A tryptophan in a loop of the target, a bacterial UBP-type zinc finger domain-containing protein, meets all three binding loops (CDRs) of the nanobody studied here. All structures and binding outcomes that follow are computed, and none has been measured.

Target sequence: MPKCTHTDTVNVTELPASVDGCEDCLALDPPGQWLHLRLCLECGHVGCCDDSPGQHATGHFKGTGHPIIRSIEPGETWSWCYIDEGGVRVELAGEVELPPAPLG

Starting nanobody: EVQLVESGGGVVQPGRSLRLSCAASGFTIEYYFMHWVRQAPGKGLEWIGNIYLDGTKYYNPSLKSLVTISRDDSTNTLYLQMNSLRAEDTAIYYCARGYPDYRSYKYWGKGTLVTVSS

The predicted pose of the binder on its target:
Amino acid sequence: MPKCTHTDTVNVTELPASVDGCEDCLALDPPGQWLHLRLCLECGHVGCCDDSPGQHATGHFKGTGHPIIRSIEPGETWSWCYIDEGGVRVELAGEVELPPAPLG
Amino acid sequence: EVQLVESGGGVVQPGRSLRLSCAASGFTIEYYFMHWVRQAPGKGLEWIGNIYLDGTKYYNPSLKSLVTISRDDSTNTLYLQMNSLRAEDTAIYYCARGYPDYRSYKYWGKGTLVTVSS
């Protein structure tokens, strides 16, 4: 199995202590709603998952090419590479405090 | 080459339990989102549940009390445990490799038939 070759794009070295929600949803008027949150490991963008109406994490990938996201949902530790379409092991310390998800 | 081979299907009586297996080759299942999906005769596809690369699991709410998904990374094998089987559980059962959050499947097995009947 090919291992992801995009791990050198990872610039986020630790998880944020807390986030306000999906950045793109919160910028809308009225604000969009999200289910689960993903953190871009290149620039730190927080976007919503593909089960959310906005699908902003995928939109961020399409707009920037930043390949790797990390779930910041409680208890989840997986990372995903959009280019290689597979999981990536990226060790990040900490827990993220999330607001209540509007859809969940 | 990516291959998924389901096994463990057969004829079972109502109320019994059955465990299905999915042997994967050509990739390491612990790095992917693996799904179980079924298709009853004359029906569309019904998503059963998935397992994430970190072991997190989600289930179809209508089935979650009846099924358990597990994975053995040392044998590259996905499992579906089904309990309290009913005639309506008669279907072809597939394992599939998919994507995070999205019930779209890139690779499928050939399926294994489960028939629940007296």

Numbering runs sequentially along each chain rather than by an antibody scheme, and every edit is in the binder. The target's loop tryptophan is Trp78. The binder's Tyr52, Leu53 and Asp54 lie against it, while Phe33 and Pro100 touch both it and target Trp80. Binder Tyr31 and Tyr32 meet a target strand at Gly87 and Gly86. Salt bridges join binder Glu30, Asp101 and Lys106 to target Arg89, Arg38 and Glu85, respectively. This starting nanobody is the current lead until a design outscores it.

The first design changes aspartate 101 to phenylalanine in CDR3, and predicted binding is reduced. Asp101 pairs with target Arg38 and rests on Cys49 and Asp50, although it also sits near the like charge of target Asp51. The variant cannot be placed reliably, but losing the salt bridge probably costs more than relieving the repulsion gains.

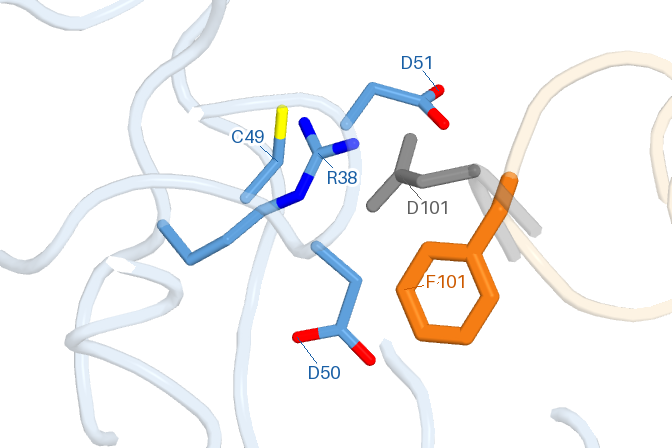
Aspartate 101 to phenylalanine, with the old side chain in gray, the new one in orange, and target Arg38, Cys49, Asp50 and Asp51 in blue. In every panel, a dashed line is a polar contact in that particular model; the discussion ignores those that don't recur across predictions.

Editing tyrosine 99 to valine, also in CDR3, leaves predicted binding essentially unchanged. Tyr99 only grazes target Trp80 and Glu85, whereas valine settles against Trp80. A compact hydrophobic side chain seems an adequate substitute, but it brings no clear advantage and the current lead keeps tyrosine.

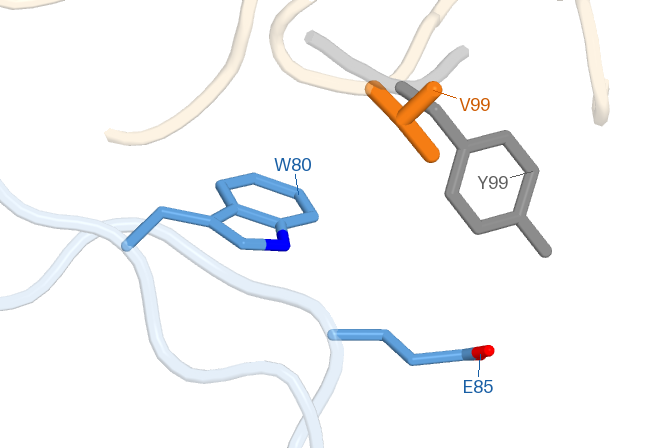
Tyrosine 99 to valine, beside target Trp80 and Glu85.

A design combining tyrosine 32 to asparagine in CDR1 with proline 100 to aspartate in CDR3 is far inferior by the score. In the current lead, Tyr32 covers target Gly86 and Pro100 sits against both target tryptophans. No dependable binding mode emerges for the variant. Polar groups may suit these surfaces poorly, though the two effects cannot be separated.

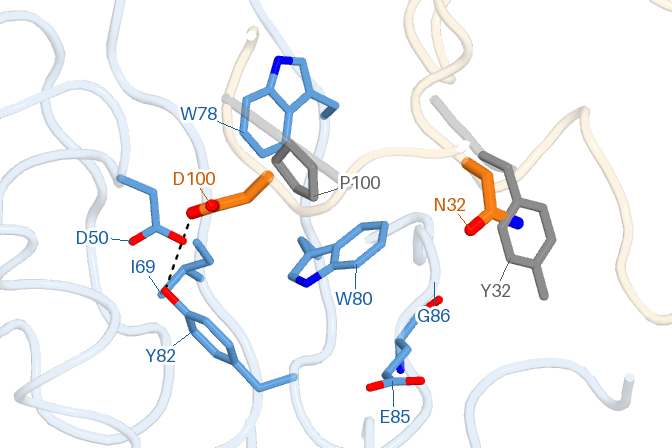
Tyrosine 32 to asparagine and proline 100 to aspartate, with target residues including Trp78, Trp80 and Gly86.

With proline 100 to phenylalanine alone, predicted binding is greatly reduced. Proline's small ring fits against target Trp78 and Trp80, while the phenylalanine variant has no convincing placement. Hydrophobicity is evidently not enough, and the position may depend on proline's size or on the way it restrains the loop backbone.

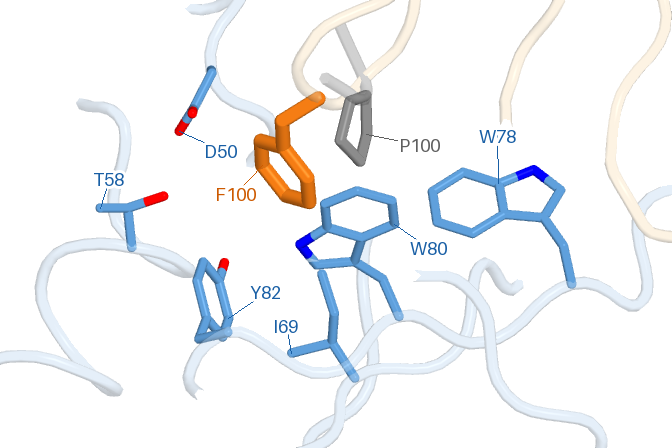
Proline 100 to phenylalanine, among target residues including Ile69, Trp78, Trp80 and Tyr82.

Changing phenylalanine 33 to tyrosine in CDR1 gives a design that is inferior by the score. Phe33 contacts target Trp78 and Trp80, and where the tyrosine would sit is uncertain. Since the edit adds only a hydroxyl, this spot may lack either room or a hydrogen-bond partner for it.

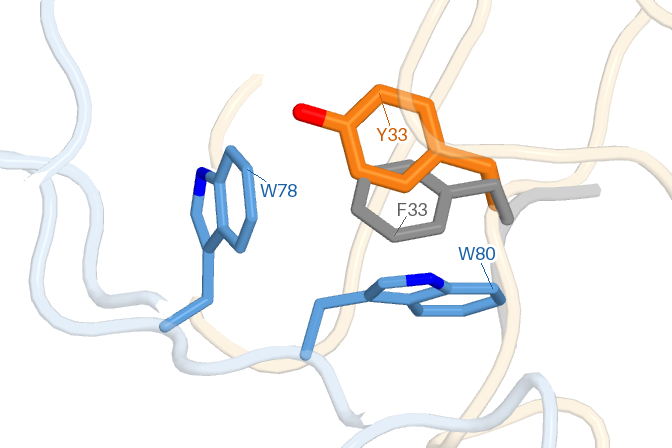
Phenylalanine 33 to tyrosine, next to target Trp78 and Trp80.

Next comes tyrosine 99 to aspartate, which sharply reduces predicted binding. Tyrosine's contact with target Trp80 and Glu85 is light, yet the variant cannot be positioned with confidence. Given that valine is tolerated, the likely problem is a negative charge beside an aromatic ring and a glutamate.

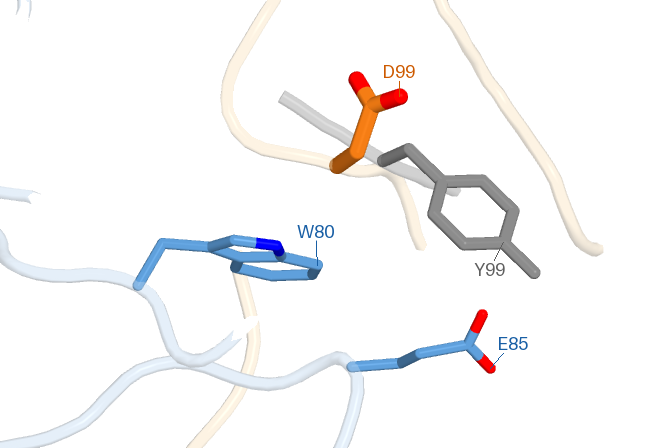
Tyrosine 99 to aspartate, near target Trp80 and Glu85.

Two CDR2 edits, leucine 53 to proline and tyrosine 58 to isoleucine, together improve predicted binding. Leu53 touches target Trp78 and Gly87, and Tyr58 hydrogen-bonds to target Glu76, but neither replacement holds a consistent contact in this model. The contacts therefore do not explain the gain, and neither edit can take sole credit. Both are carried forward in the current lead.

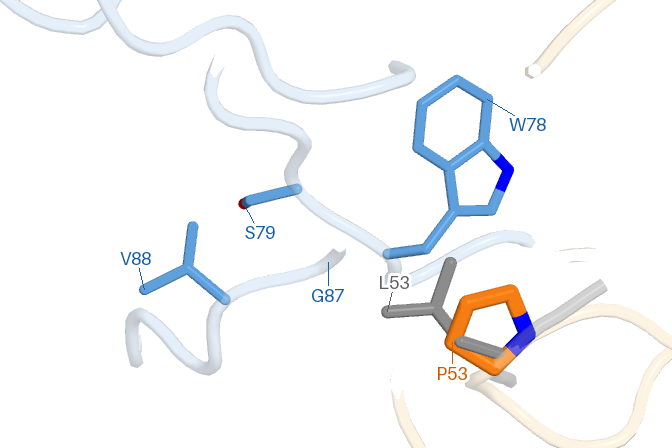
Leucine 53 to proline, with target Trp78, Ser79, Gly87 and Val88.

On this background, tyrosine 99 to methionine is inferior by the score. Tyr99 now rests on target Trp80, while methionine also reaches Asp50 and Trp78, and the nanobody shifts. Binder Tyr32, Phe33 and Tyr102 gain contacts with target Glu85, Gly87 and Asp51, respectively. However, binder Glu30 loses its salt bridge, and Tyr31 its packing against target Gly87 and Arg89. These losses appear to outweigh the gains, so it pays to inspect the whole interface after an edit.

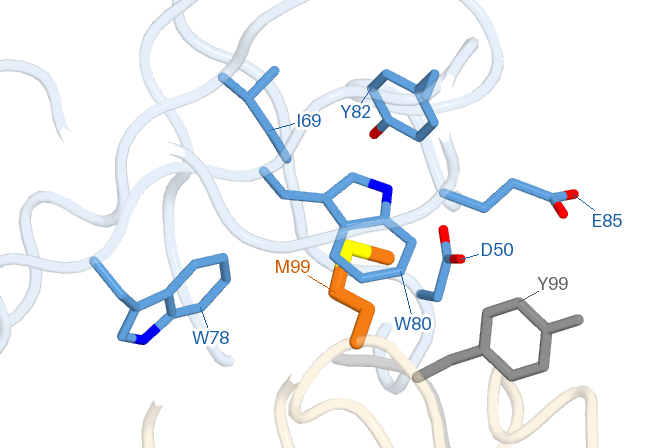
Tyrosine 99 to methionine, with target residues including Asp50, Trp78 and Trp80.

Pairing tyrosine 31 to threonine in CDR1 with aspartate 101 to valine in CDR3 reduces predicted binding by a wide margin. Tyr31 lies against target Gly87 and Arg89 and shares a backbone hydrogen bond with Gly87, while Asp101 pairs with target Arg38. The variant's geometry is unresolved. A smaller packing surface and a missing charge could both contribute.

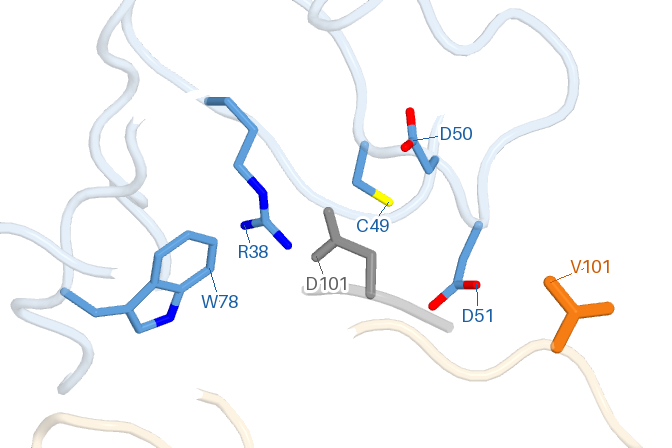
Aspartate 101 to valine, laid onto the earlier design's pose, with target Arg38, Cys49, Asp50, Asp51 and Trp78.

When the edit is tyrosine 31 to phenylalanine, predicted binding is improved. Phenylalanine keeps the backbone hydrogen bond and the packing at target Gly87, though the contact with Arg89 is absent from this model. The ring seems sufficient, and shedding the hydroxyl may make it easier to bury, but no new contact accounts for the gain. Phe31 joins the current lead.

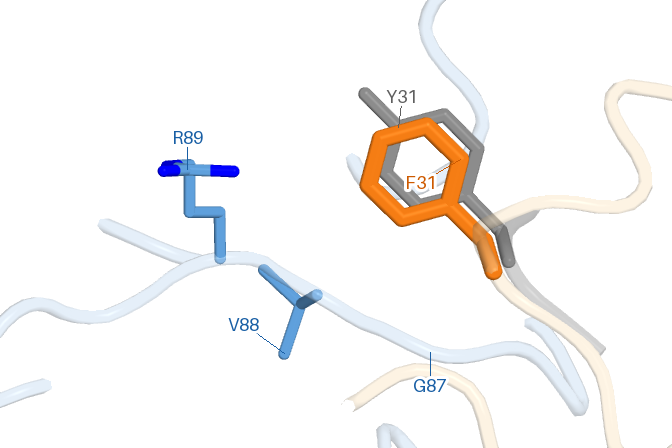
Tyrosine 31 to phenylalanine, alongside target Gly87, Val88 and Arg89.

Predicted binding is about unchanged by tyrosine 52 to glutamate in CDR2. Tyrosine leans on target Glu76 and Trp78. Glutamate still touches Trp78 and adds a hydrogen bond to it, but brings a like charge close to Glu76. Elsewhere, binder Asp54 gains a hydrogen bond to target Thr77, and binder Tyr99 gains contact with target Trp80. The repulsion plausibly cancels these benefits, and the edit is not kept.

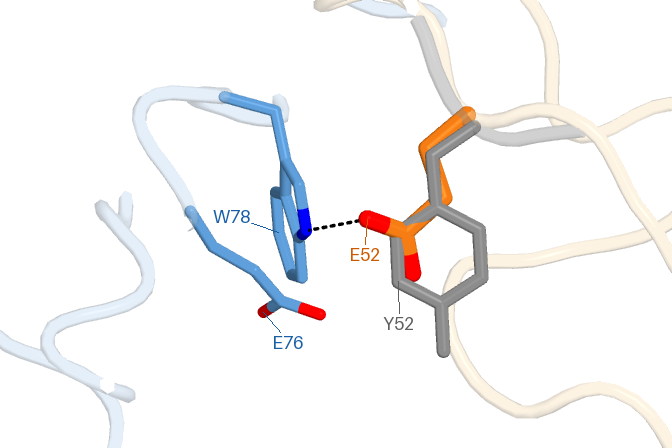
Tyrosine 52 to glutamate, beside target Glu76 and Trp78.

The design with glycine 98 to tryptophan and lysine 106 to asparagine, both in CDR3, is greatly inferior by the score. Gly98 just brushes target Trp80, and Lys106 forms the salt bridge with target Glu85. With no trustworthy structure for the variant, crowding by the large ring, loss of the charge pair, or both could be responsible.

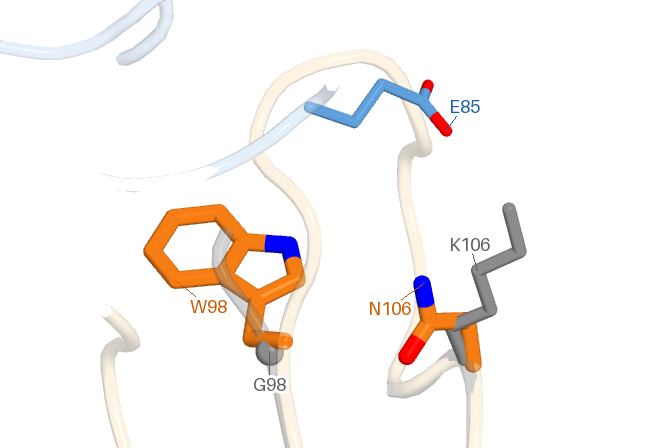
Glycine 98 to tryptophan and lysine 106 to asparagine, laid onto the earlier design's pose, with target Glu85.

In CDR1, threonine 28 to aspartate improves predicted binding. Threonine makes only glancing contact with target Met1, and aspartate has no persistent partner. The contacts leave this result unexplained, although longer-range electrostatics or an effect on loop shape is possible. The current lead now includes Asp28.

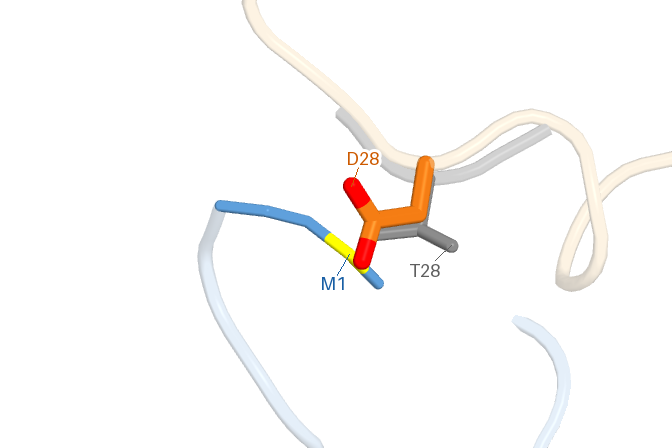
Threonine 28 to aspartate, near target Met1.

Changing phenylalanine 27 to isoleucine together with phenylalanine 33 to isoleucine, both in CDR1, strongly reduces predicted binding. Phe27 has no stable target contact, whereas Ile27 reaches target Met1. Ile33 keeps target Trp80 but no longer spans to Trp78. Binder Arg97 gains a hydrogen bond to the backbone of target Glu85, yet binder Glu30 loses its salt bridge, and Phe31 and Tyr52 lose their packing on target Gly87 and Glu76. Removing the ring that spans both tryptophans is a plausible cause, but neither edit is isolated.

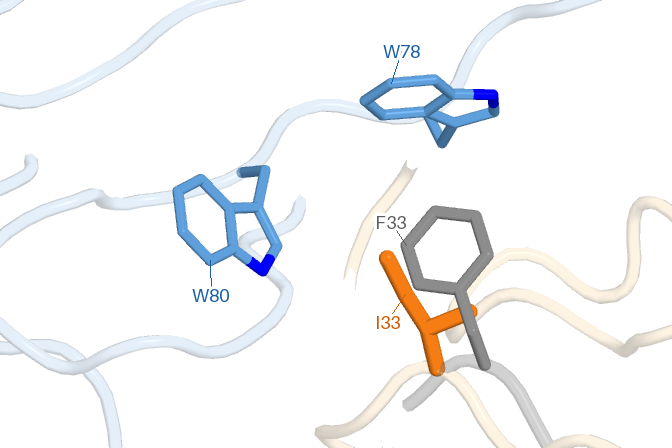
Phenylalanine 33 to isoleucine, with target Trp78 and Trp80.

Aspartate 54 to tryptophan, in CDR2, yields a design far inferior by the score. Asp54 nestles against target Thr77 and Trp78 and hydrogen-bonds to their backbone. Tryptophan instead spreads across target Trp78, Gly87, Val88 and Arg89, while binder Phe31 loses its packing on Gly87 and Arg89. The bulky ring appears to sacrifice precise hydrogen bonds for a surface that the binder already uses.

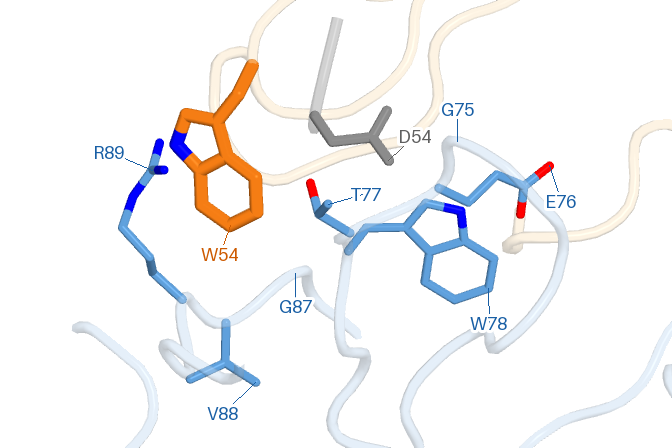
Aspartate 54 to tryptophan, with target residues including Thr77, Trp78, Gly87, Val88 and Arg89.

After tyrosine 32 to leucine in CDR1, predicted binding is much reduced. Tyrosine lies against target Gly86, whereas leucine only skims target Trp80, Glu85 and Gly86. Glycine leaves the backbone exposed, and a flat ring probably covers it better than a branched side chain can.

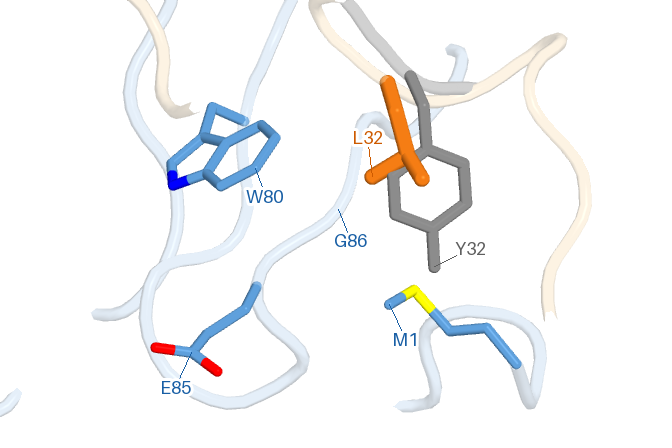
Tyrosine 32 to leucine, with target Met1, Trp80, Glu85 and Gly86.

Combining phenylalanine 27 to isoleucine with proline 100 to valine makes a design that is heavily inferior by the score. Phe27 has no lasting hold on the target, while Pro100 contacts target Trp78 and Trp80. The variant has no reliable placement. The result fits a need for proline at position 100, but Phe27 might also support CDR1 from within.

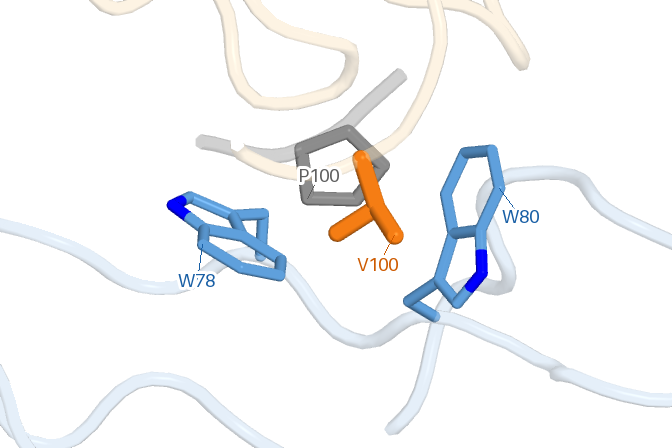
Proline 100 to valine, beside target Trp78 and Trp80.

The best design overall carries threonine 28 to aspartate, tyrosine 31 to phenylalanine, leucine 53 to proline and tyrosine 58 to isoleucine. It is far superior to the start by the score, and its interface is predicted with moderate confidence. In its model, binder Pro53 does touch target Trp78, binder Phe31 reaches target Arg89, and binder Tyr102 rests on target Asp50.

Final sequence: EVQLVESGGGVVQPGRSLRLSCAASGFDIEFYFMHWVRQAPGKGLEWIGNIYPDGTKIYNPSLKSLVTISRDDSTNTLYLQMNSLRAEDTAIYYCARGYPDYRSYKYWGKGTLVTVSS

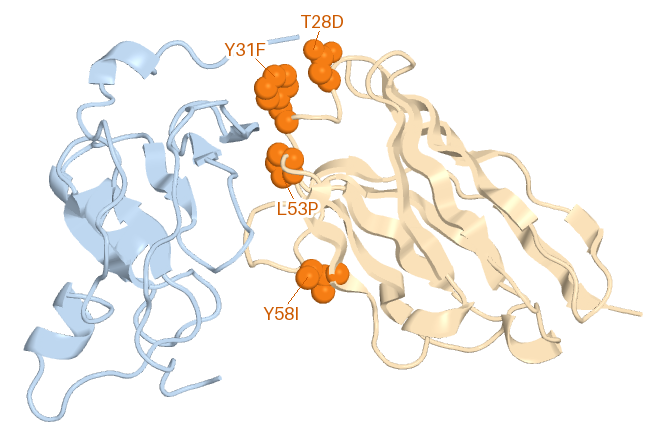
The whole final complex, with the target in pale blue, the binder in pale orange and side chains that differ from the start as orange spheres.

Against this target, the predictions favor a close fit around Trp78 and Trp80, supplied by the binder's plain aromatic ring at Phe33 and compact ring at Pro100. Along target Gly86 and Gly87 they favor flat aromatics, with tyrosine at binder position 32 and phenylalanine at 31. They also favor a short hydrogen-bond acceptor, binder Asp54, facing the backbone of target Thr77 and Trp78. Binder Glu30, Asp101 and Lys106 complement the charges of target Arg89, Arg38 and Glu85, although only Asp101 is tested alone.

The predicted gains come from around this core: removing the hydroxyl at binder position 31, adding Asp28, and introducing Pro53 with Ile58. Binder position 52 accepts tyrosine or glutamate, and position 99 accepts tyrosine or valine but fares worse with methionine and far worse with aspartate. The predictions argue against large rings at 54 and 100, a hydroxyl at 33, leucine at 32, and trading the charge at 101 for a hydrophobic group. Above all, they disfavor new contacts made at the expense of the binder's existing hold on target Gly87 and Arg89.